# Substitutions in a minibinder against a dienelactone hydrolase domain-containing protein

The target is a dienelactone hydrolase domain-containing protein from Hypocreomycetidae.

Target sequence: MLITESFVDVQTVANGKESTMRIYVFHPTIPGYPNARFPGVALFSEIYQVTGPVARFARQIAGHGYIVAAPSSYHDFVGPEPLKYDAADTDRGNDFKIQKTLESYDADSYKTVDHLLSLPTCTGLIGSTGMCLGGHLAFRAAV

Starting binder: FTVIAWFGPNEIIVWVFPDDDDDYDLDKANLFFLRRLNEDDDRPVEERPGILIARLGGRVRTYRGTRKELKALMRELFDRHFRENFQ

Predicted structure:
């Protein structure tokens, strides 16, 4: 199963401010079946945004027939590019986690799910997943 | 931990797997399963009666309430059972 990688930039309002959130999209493709439909999955990252390991996990999920949307969570503070797995960026990511409100995370989650539901190739079935912080966010998206 | 969830107006199902679970065994995972009681209920989705089945640490408990009430309980149980550095 082939995977097309792209992104969309969506407007969100968190903490009373306008912000542009990048959502990375991992879309499965079956040769000869351009109208195939798939369930959608919101994939939530750790404090480092969408790093190589997160993108690799997204590709594995999409390879099993799911449209994966992975939002870059800290658009409130920085650009969409991932933080590094080093001490300085771990401190930055932890600071962002502390500063970002639950309401702001929820608004981002709603926009991510709405994007999946807007796709004509989405069946309308929506799931979420993630590890650690991403696991907590995946839980919140479902509840 | 790792969360896998599916959700919609009729049901919410959440599996929570520990970090040392290489198999992702659904029968051994911690589980939240919220479903509505009646399919032909025309009340607003959040006001519809539901049932929550929670399997946490091998212990199963069942709760009844509106979807809104059960979602709030689900958040409380999750926060209590799976403490996280999420403020």
């Amino acid at each position: 199963m082939l995977i097309t990688e792209s992104f969309v930039d969506v407007q969100t309002v968190a903490n009373g401010k306008e912000s542009t959130m990048r959502i990375y999209v991992f879309h499965p493709t079956i040769p000869g079946y351009p109208n195939a439909r798939f369930p959608g999955v919101a994939l939530f990252s750790e404090i480092y945004q969408v790093t190589g390991p997160v993108a690799r996990f997204a590709r594995q999920i999409a390879g099993h027939g799911y449209i994966v949307a992975a939002p870059s969570s800290y658009h409130d503070f920085v650009g969409p590019e991932p933080l590094k797995y080093d001490a300085a960026d771990t401190d930055r990511g932890n600071d962002f986690k502390i500063q970002k409100t639950l309401e702001s995370y929820d608004a981002d989650s709603y926009k991510t799910v709405d994007h999946l539901l807007s796709l004509p190739t989405c069946t309308g079935l929506i799931g979420s997943t993630g590890m650690c912080l991403g696991g907590h966010l995946a839980f919140r998206a479902a509840v | 931990f790792t969360v896998i969830a599916w959700f919609g107006p009729n049901e919410i199902i959440v599996w929570v797997f520990p970090d040392d679970d290489d198999d992702y065994d659904l029968d051994k995972a911690n589980l939240f399963f919220l479903r509505r009681l009646n399919e032909d209920d025309d009340r607003p989705v959040e006001e519809r009666p539901g049932i929550l089945i929670a399997r946490l640490g091998g212990r199963v408990r069942t709760y009844r309430g509106t979807r809104k009430e059960l979602k709030a309980l689900m958040r409380e149980l999750f926060d209590r059972h799976f403490r996280e550095n999420f403020q």

All structures and binding outcomes here are computed predictions, not measurements.

## A5L, F78H and F86Y

Is predicted binding up, down or flat after A5L, F78H and F86Y? Far down, so the starting binder remains the parent sequence.

Binder Ala5 forms a backbone hydrogen bond with target Ser128, while binder Phe78 and Phe86 both touch target His136. The variant cannot be placed reliably, leaving crowding by leucine and added ring polarity as possible explanations.

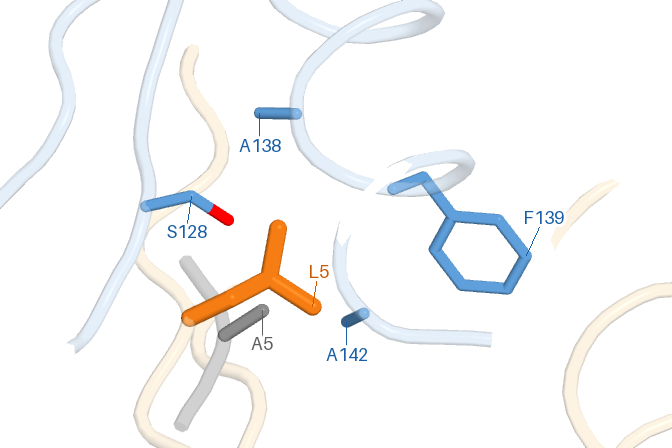
A5L near target Ser128, Ala138 and Phe139, with the old side chain gray, the new one orange and target residues blue. These views use one predicted model apiece and draw its polar contacts as dashes; the text counts only contacts that most of the models share.

## V14Y and R75I

Where does the V14Y, R75I variant stand against the parent sequence? Far behind in predicted binding.

Binder Val14 rests against target Phe139, and binder Arg75 hydrogen-bonds to the backbone of target Val143. Tyrosine may be too bulky, and isoleucine's side chain cannot donate that bond, but no dependable complex emerges to check either idea.

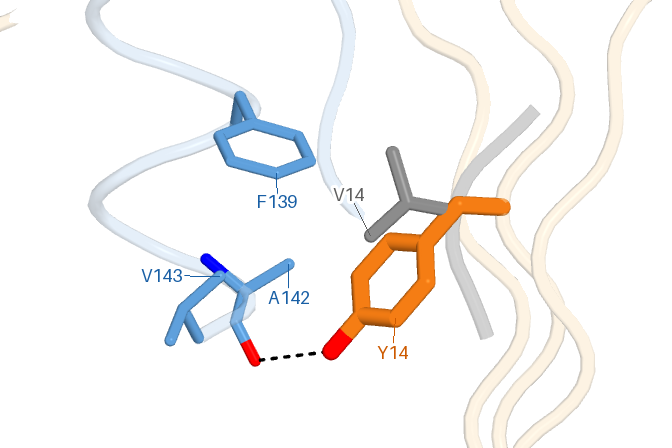
V14Y beside target Phe139, Ala142 and Val143.

## A5L, F7K and F32I

Would A5L, F7K and F32I tighten or loosen the modelled grip? Loosen it greatly.

Binder Phe7 occupies a nonpolar patch including target Ile126, Ala141 and Ala142, and binder Phe32 meets target Phe139. Burying a charged lysine is probably costly, although the variant's placement is uncertain and either companion substitution could contribute.

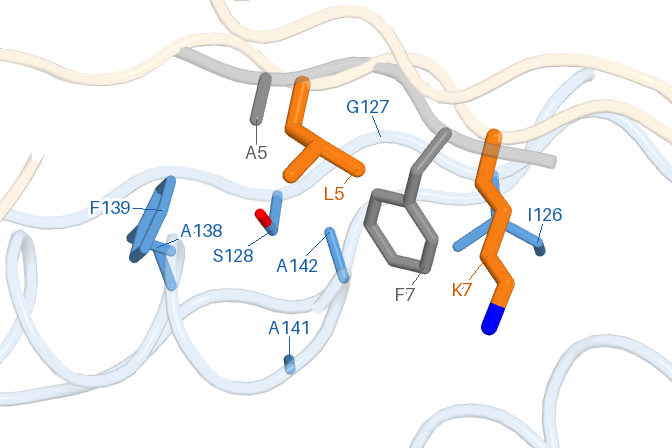
F7K and A5L with target Ile126, Ser128 and Ala142.

## I4F, P18A and I53T

Do I4F, P18A and I53T send predicted binding up, down or nowhere? Up, and this variant becomes the parent sequence.

Binder Ile4 only grazes target Ser128 and Thr129, whereas Phe4 lies against target Phe57 and Thr129. The aromatic contact plausibly outweighs those that binder Phe7 and Phe86 give up. The other substituted positions make no lasting target contact, but indirect effects remain possible.

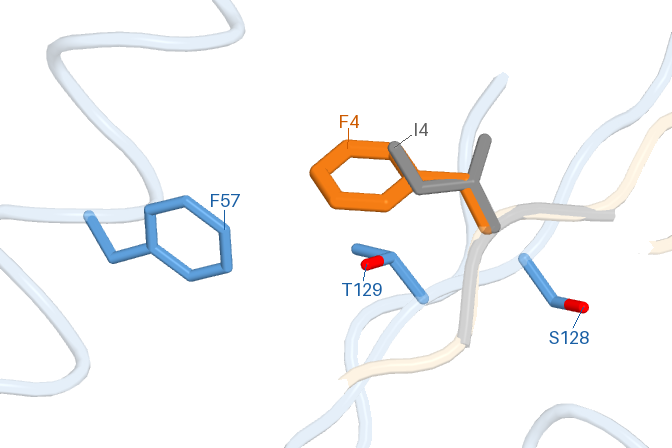
I4F with target Phe57, Ser128 and Thr129.

## K68R and F82I

How does the K68R, F82I variant compare with the parent sequence? It is predicted to come out ahead, and both substitutions carry forward.

Binder Ile82 reaches target His136, which Phe82 does not steadily touch, and binder Phe1 gains side contact with target Cys132, though binder Phe32 leaves target Phe139. The smaller, branched side chain may seat the helix better. Binder position 68 stays off the interface, and its contribution is unknown.

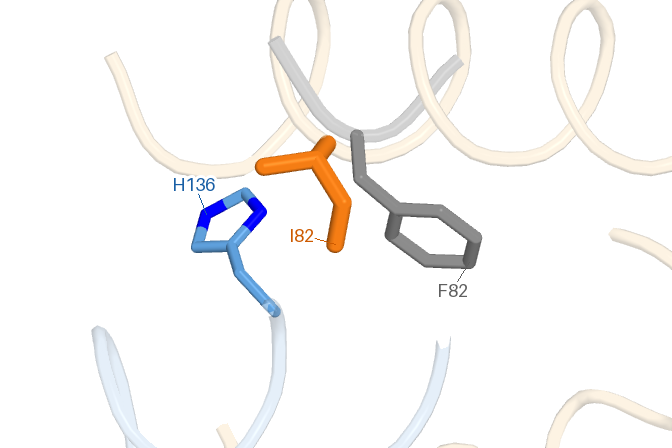
F82I beside target His136.

## F4I and R75M

Would F4I with R75M strengthen or weaken the predicted hold? Weaken it sharply.

Restoring binder Ile4 gives up target Phe57. Binder Met75 still touches target Phe139 and Val143 but lacks arginine's hydrogen bond to the Val143 backbone. Either loss could matter.

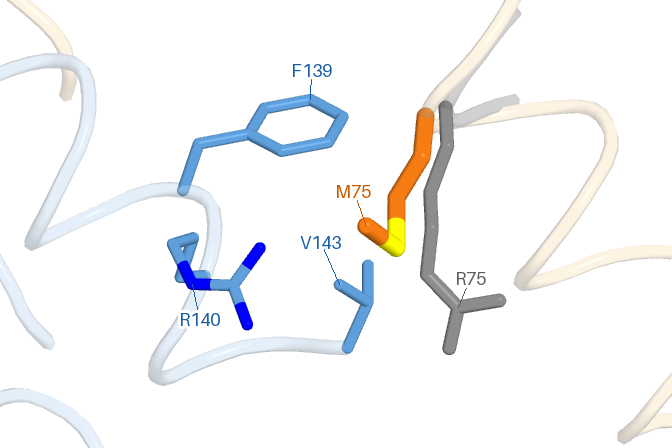
R75M with target Phe139, Arg140 and Val143.

## F1M and F7M

Does computed binding rise, fall or stay flat after F1M and F7M? It falls.

Both binder methionines preserve the backbone hydrogen bonds. Met7 keeps the ring's partners, while Met1 loses its packing against target Cys132. Flexible chains may fill these sites less snugly than flat, rigid rings.

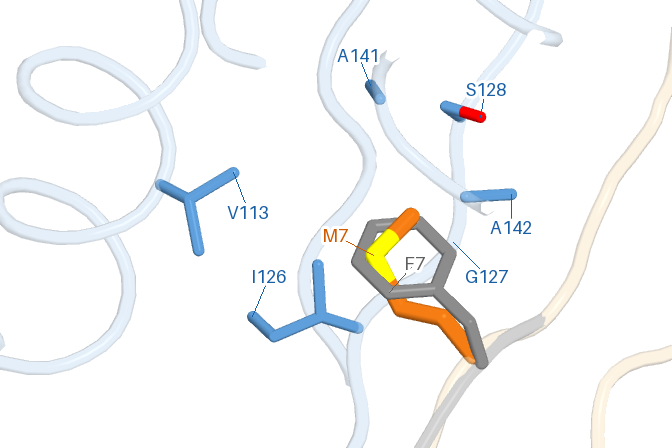
F7M among target Ile126, Gly127, Ala141 and Ala142.

## V3M, M74A and F78Y

Where do V3M, M74A and F78Y leave the design relative to the parent sequence? Far behind, by prediction.

Binder Met3 adds contact with target Phe139, and binder Tyr78 hydrogen-bonds to target His136. However, shortening binder Met74 to alanine nearly removes its contact with target Phe139 and Val143. That gap, or crowding at binder position 3, may outweigh the gains.

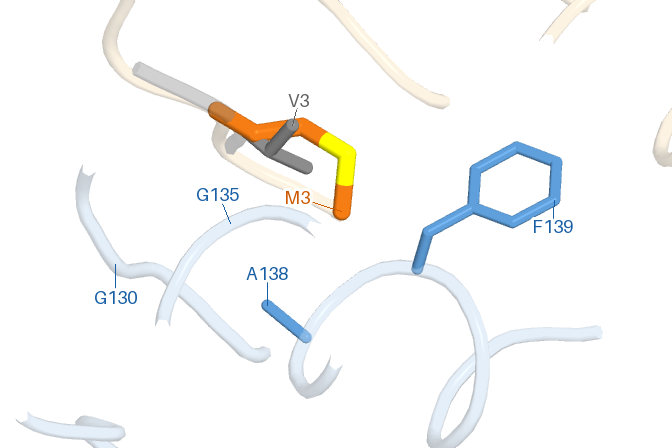
V3M near target Gly135, Ala138 and Phe139.

## A5E and R75A

Up, down or flat: what is expected of binding after A5E and R75A? Steeply down.

No trustworthy arrangement of the complex results. Glutamate may force a charge into the space where binder Ala5 pairs with target Ser128, and binder Ala75 cannot reproduce arginine's side-chain bond to target Val143.

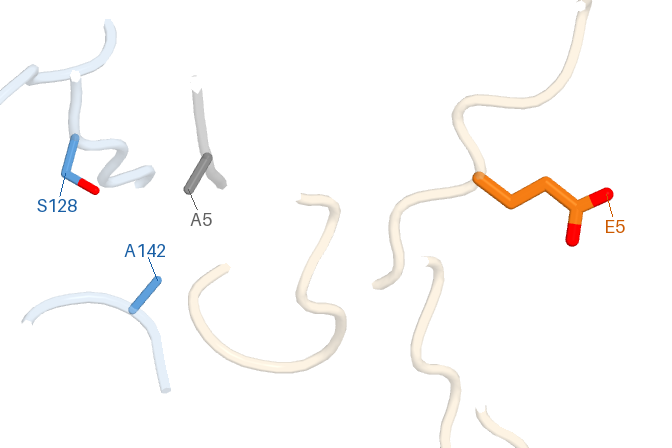
A5E overlaid on the parent sequence's pose, with target Ser128 and Ala142.

## F1S, F4I and M74F

Would F1S, F4I and M74F tighten or loosen the computed grip? Loosen it considerably.

Binder Ser1 keeps the backbone bond to target Cys132 but no longer covers target Gly135 and His136. Binder Ile4 again misses target Phe57, while binder Phe74 retains methionine's partners. Losing the two rings near the binder's N-terminus is a likely cause.

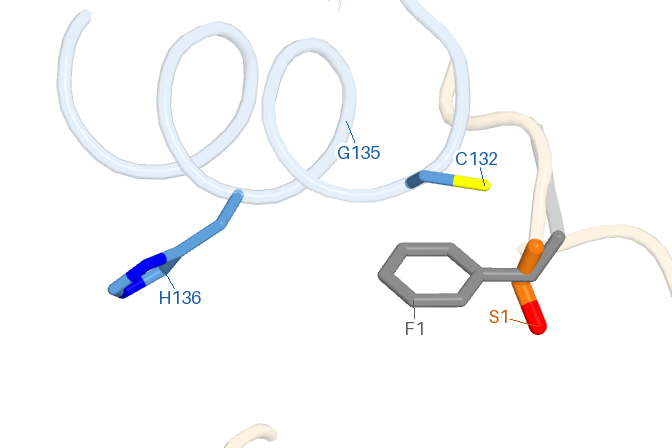
F1S with target Cys132, Gly135 and His136.

## F7I and I82N

Is the F7I, I82N variant ahead of, behind or level with the parent sequence? Its predicted binding trails by a wide margin.

Binder Ile7 keeps its backbone bond, but among the ring's packing partners retains only target Ala142. Polar binder Asn82 lets go of target His136, and binder Trp6 loses target Val41. Reduced nonpolar coverage probably explains the drop.

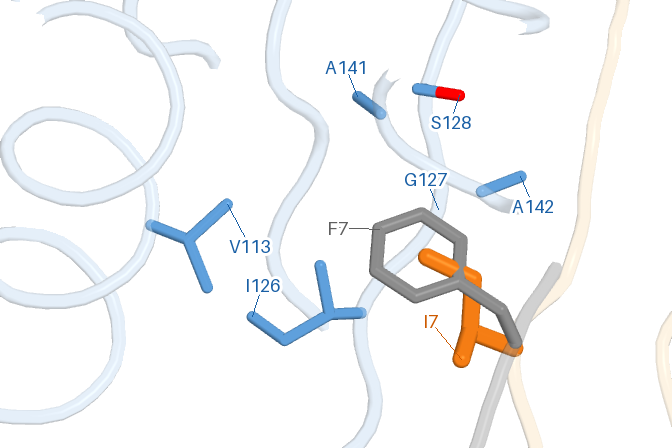
F7I near target Ile126, Ala141 and Ala142.

## V3F, F7L and M74K

Which way does predicted binding move after V3F, F7L and M74K? A long way down.

Binder Val3 sits against the target helix at Gly135 and Ala138, where a ring may not fit. The other substitutions remove binder Phe7's ring and put a charge where binder Met74 meets target Phe139. Without a credible structure, these remain suspects only.

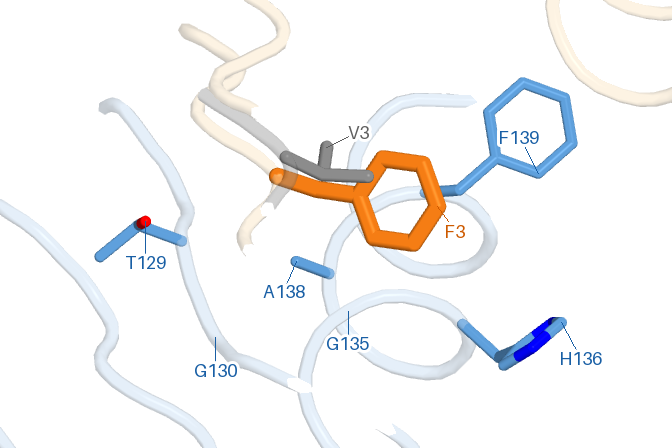
V3F among target Gly130, Gly135, Ala138 and Phe139.

## F1Y and R75F

Would F1Y and R75F firm up or slacken the modelled hold? Slacken it greatly.

Binder Tyr1 adds hydrogen bonds to target Cys132 and His136. Binder Phe75 gains target Arg140 but forfeits the bond to target Val143. That loss, or the cost of stripping water from tyrosine's hydroxyl, may exceed what the new contacts return.

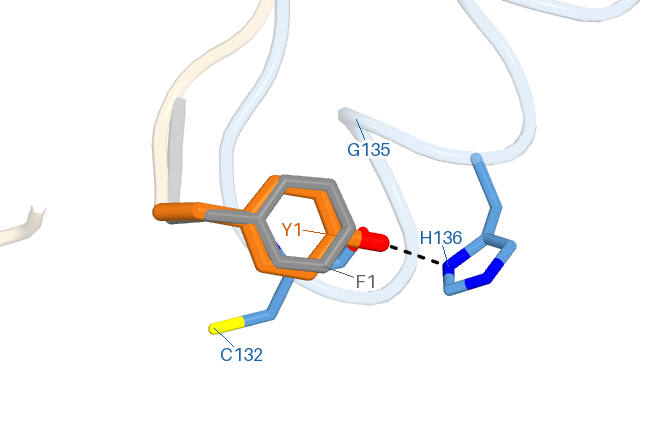
F1Y beside target Cys132, Gly135 and His136.

## L26P and H81L

Where does the L26P, H81L variant rank against the parent sequence? Ahead in predicted binding, so it takes over as the parent sequence.

Neither binder position steadily touches the target before or after, so contacts do not explain the gain. Proline might stiffen its loop, and leucine might stabilize its helix.

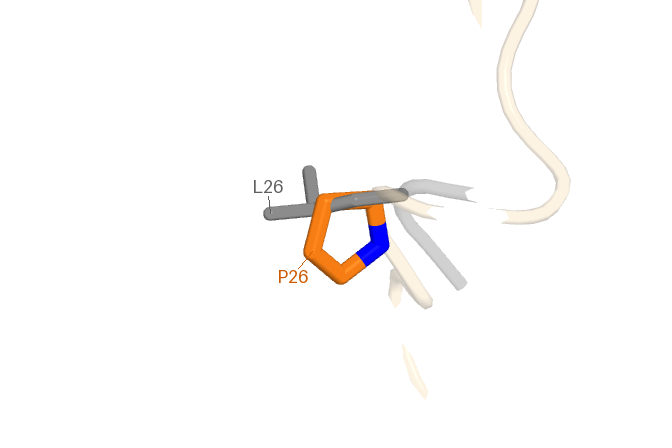
L26P, with no target residue close enough to draw.

## K71E and R75F

Is modelled binding higher, lower or unchanged after K71E and R75F? Much lower.

Binder Glu71 touches target Val143 as lysine does, but with the opposite charge. Binder Phe75 again trades the hydrogen bond for contact with target Arg140. This end of the target may prefer positively charged partners.

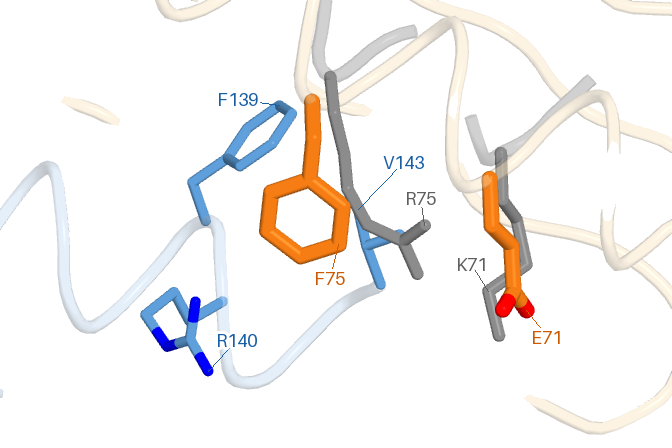
R75F and K71E with target Phe139, Arg140 and Val143.

## F4N and F7L

Would F4N with F7L tighten or loosen the expected grip? Loosen it substantially.

Binder Asn4 hydrogen-bonds to target Thr129 but abandons target Phe57. Binder Leu7 covers less of its patch, and binder Trp6 loses target Pro39, Val41 and Tyr66. The flanking rings may therefore help hold the tryptophan in place.

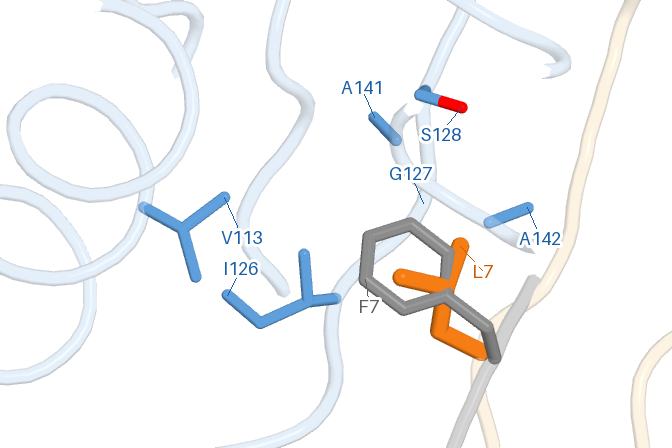
F7L among target Ile126, Gly127, Ala141 and Ala142.

## F1Y and F78L

Does predicted binding go up, go down or hold steady after F1Y and F78L? It goes far down.

Binder Tyr1 gains a bond to the backbone of target His136 but loses packing against target Cys132. Binder Leu78 still meets target Phe139, while binder Arg75 slips off it. A poorly accommodated hydroxyl or thinner coverage of that ring could be responsible.

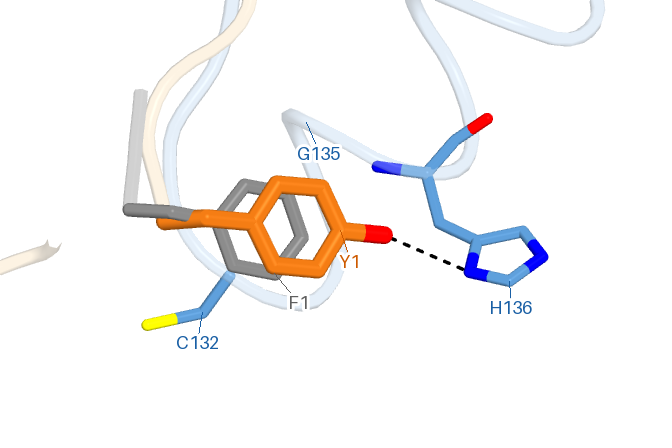
F1Y near target Cys132, Gly135 and His136.

## I4F, P18A, L26P, I53T, K68R, H81L and F82I together

The best design carries these seven substitutions and is predicted to bind far better than the start.

Final binder: FTVFAWFGPNEIIVWVFADDDDDYDPDKANLFFLRRLNEDDDRPVEERPGILTARLGGRVRTYRGTRRELKALMRELFDRLIRENFQ

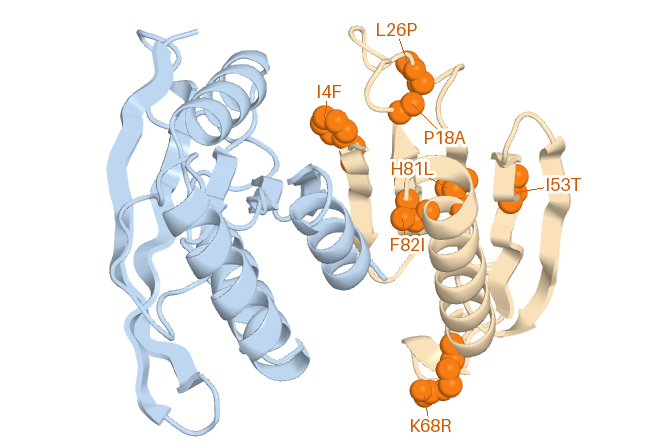
The final complex, with the target pale blue, the binder pale orange and side chains that differ from the start as orange spheres.

The predictions favor a binder whose backbone at positions 1, 3, 5 and 7 pairs with the target from Cys132 to Ile126. Along this stretch they favor aromatic binder residues Phe1, Phe4, Trp6 and Phe7, with compact Val3 and Ala5 between them.

Around target Phe139 and Val143, they favor nonpolar binder Val14, Met74 and Phe78, alongside positive Lys71 and Arg75, the latter donating a hydrogen bond to the target backbone.

They disfavor variants that replace those rings, put bulk or charge into snug nonpolar sites, or remove binder Arg75, even when new hydrogen bonds appear. Because every variant combines substitutions, each single-position preference remains an inference.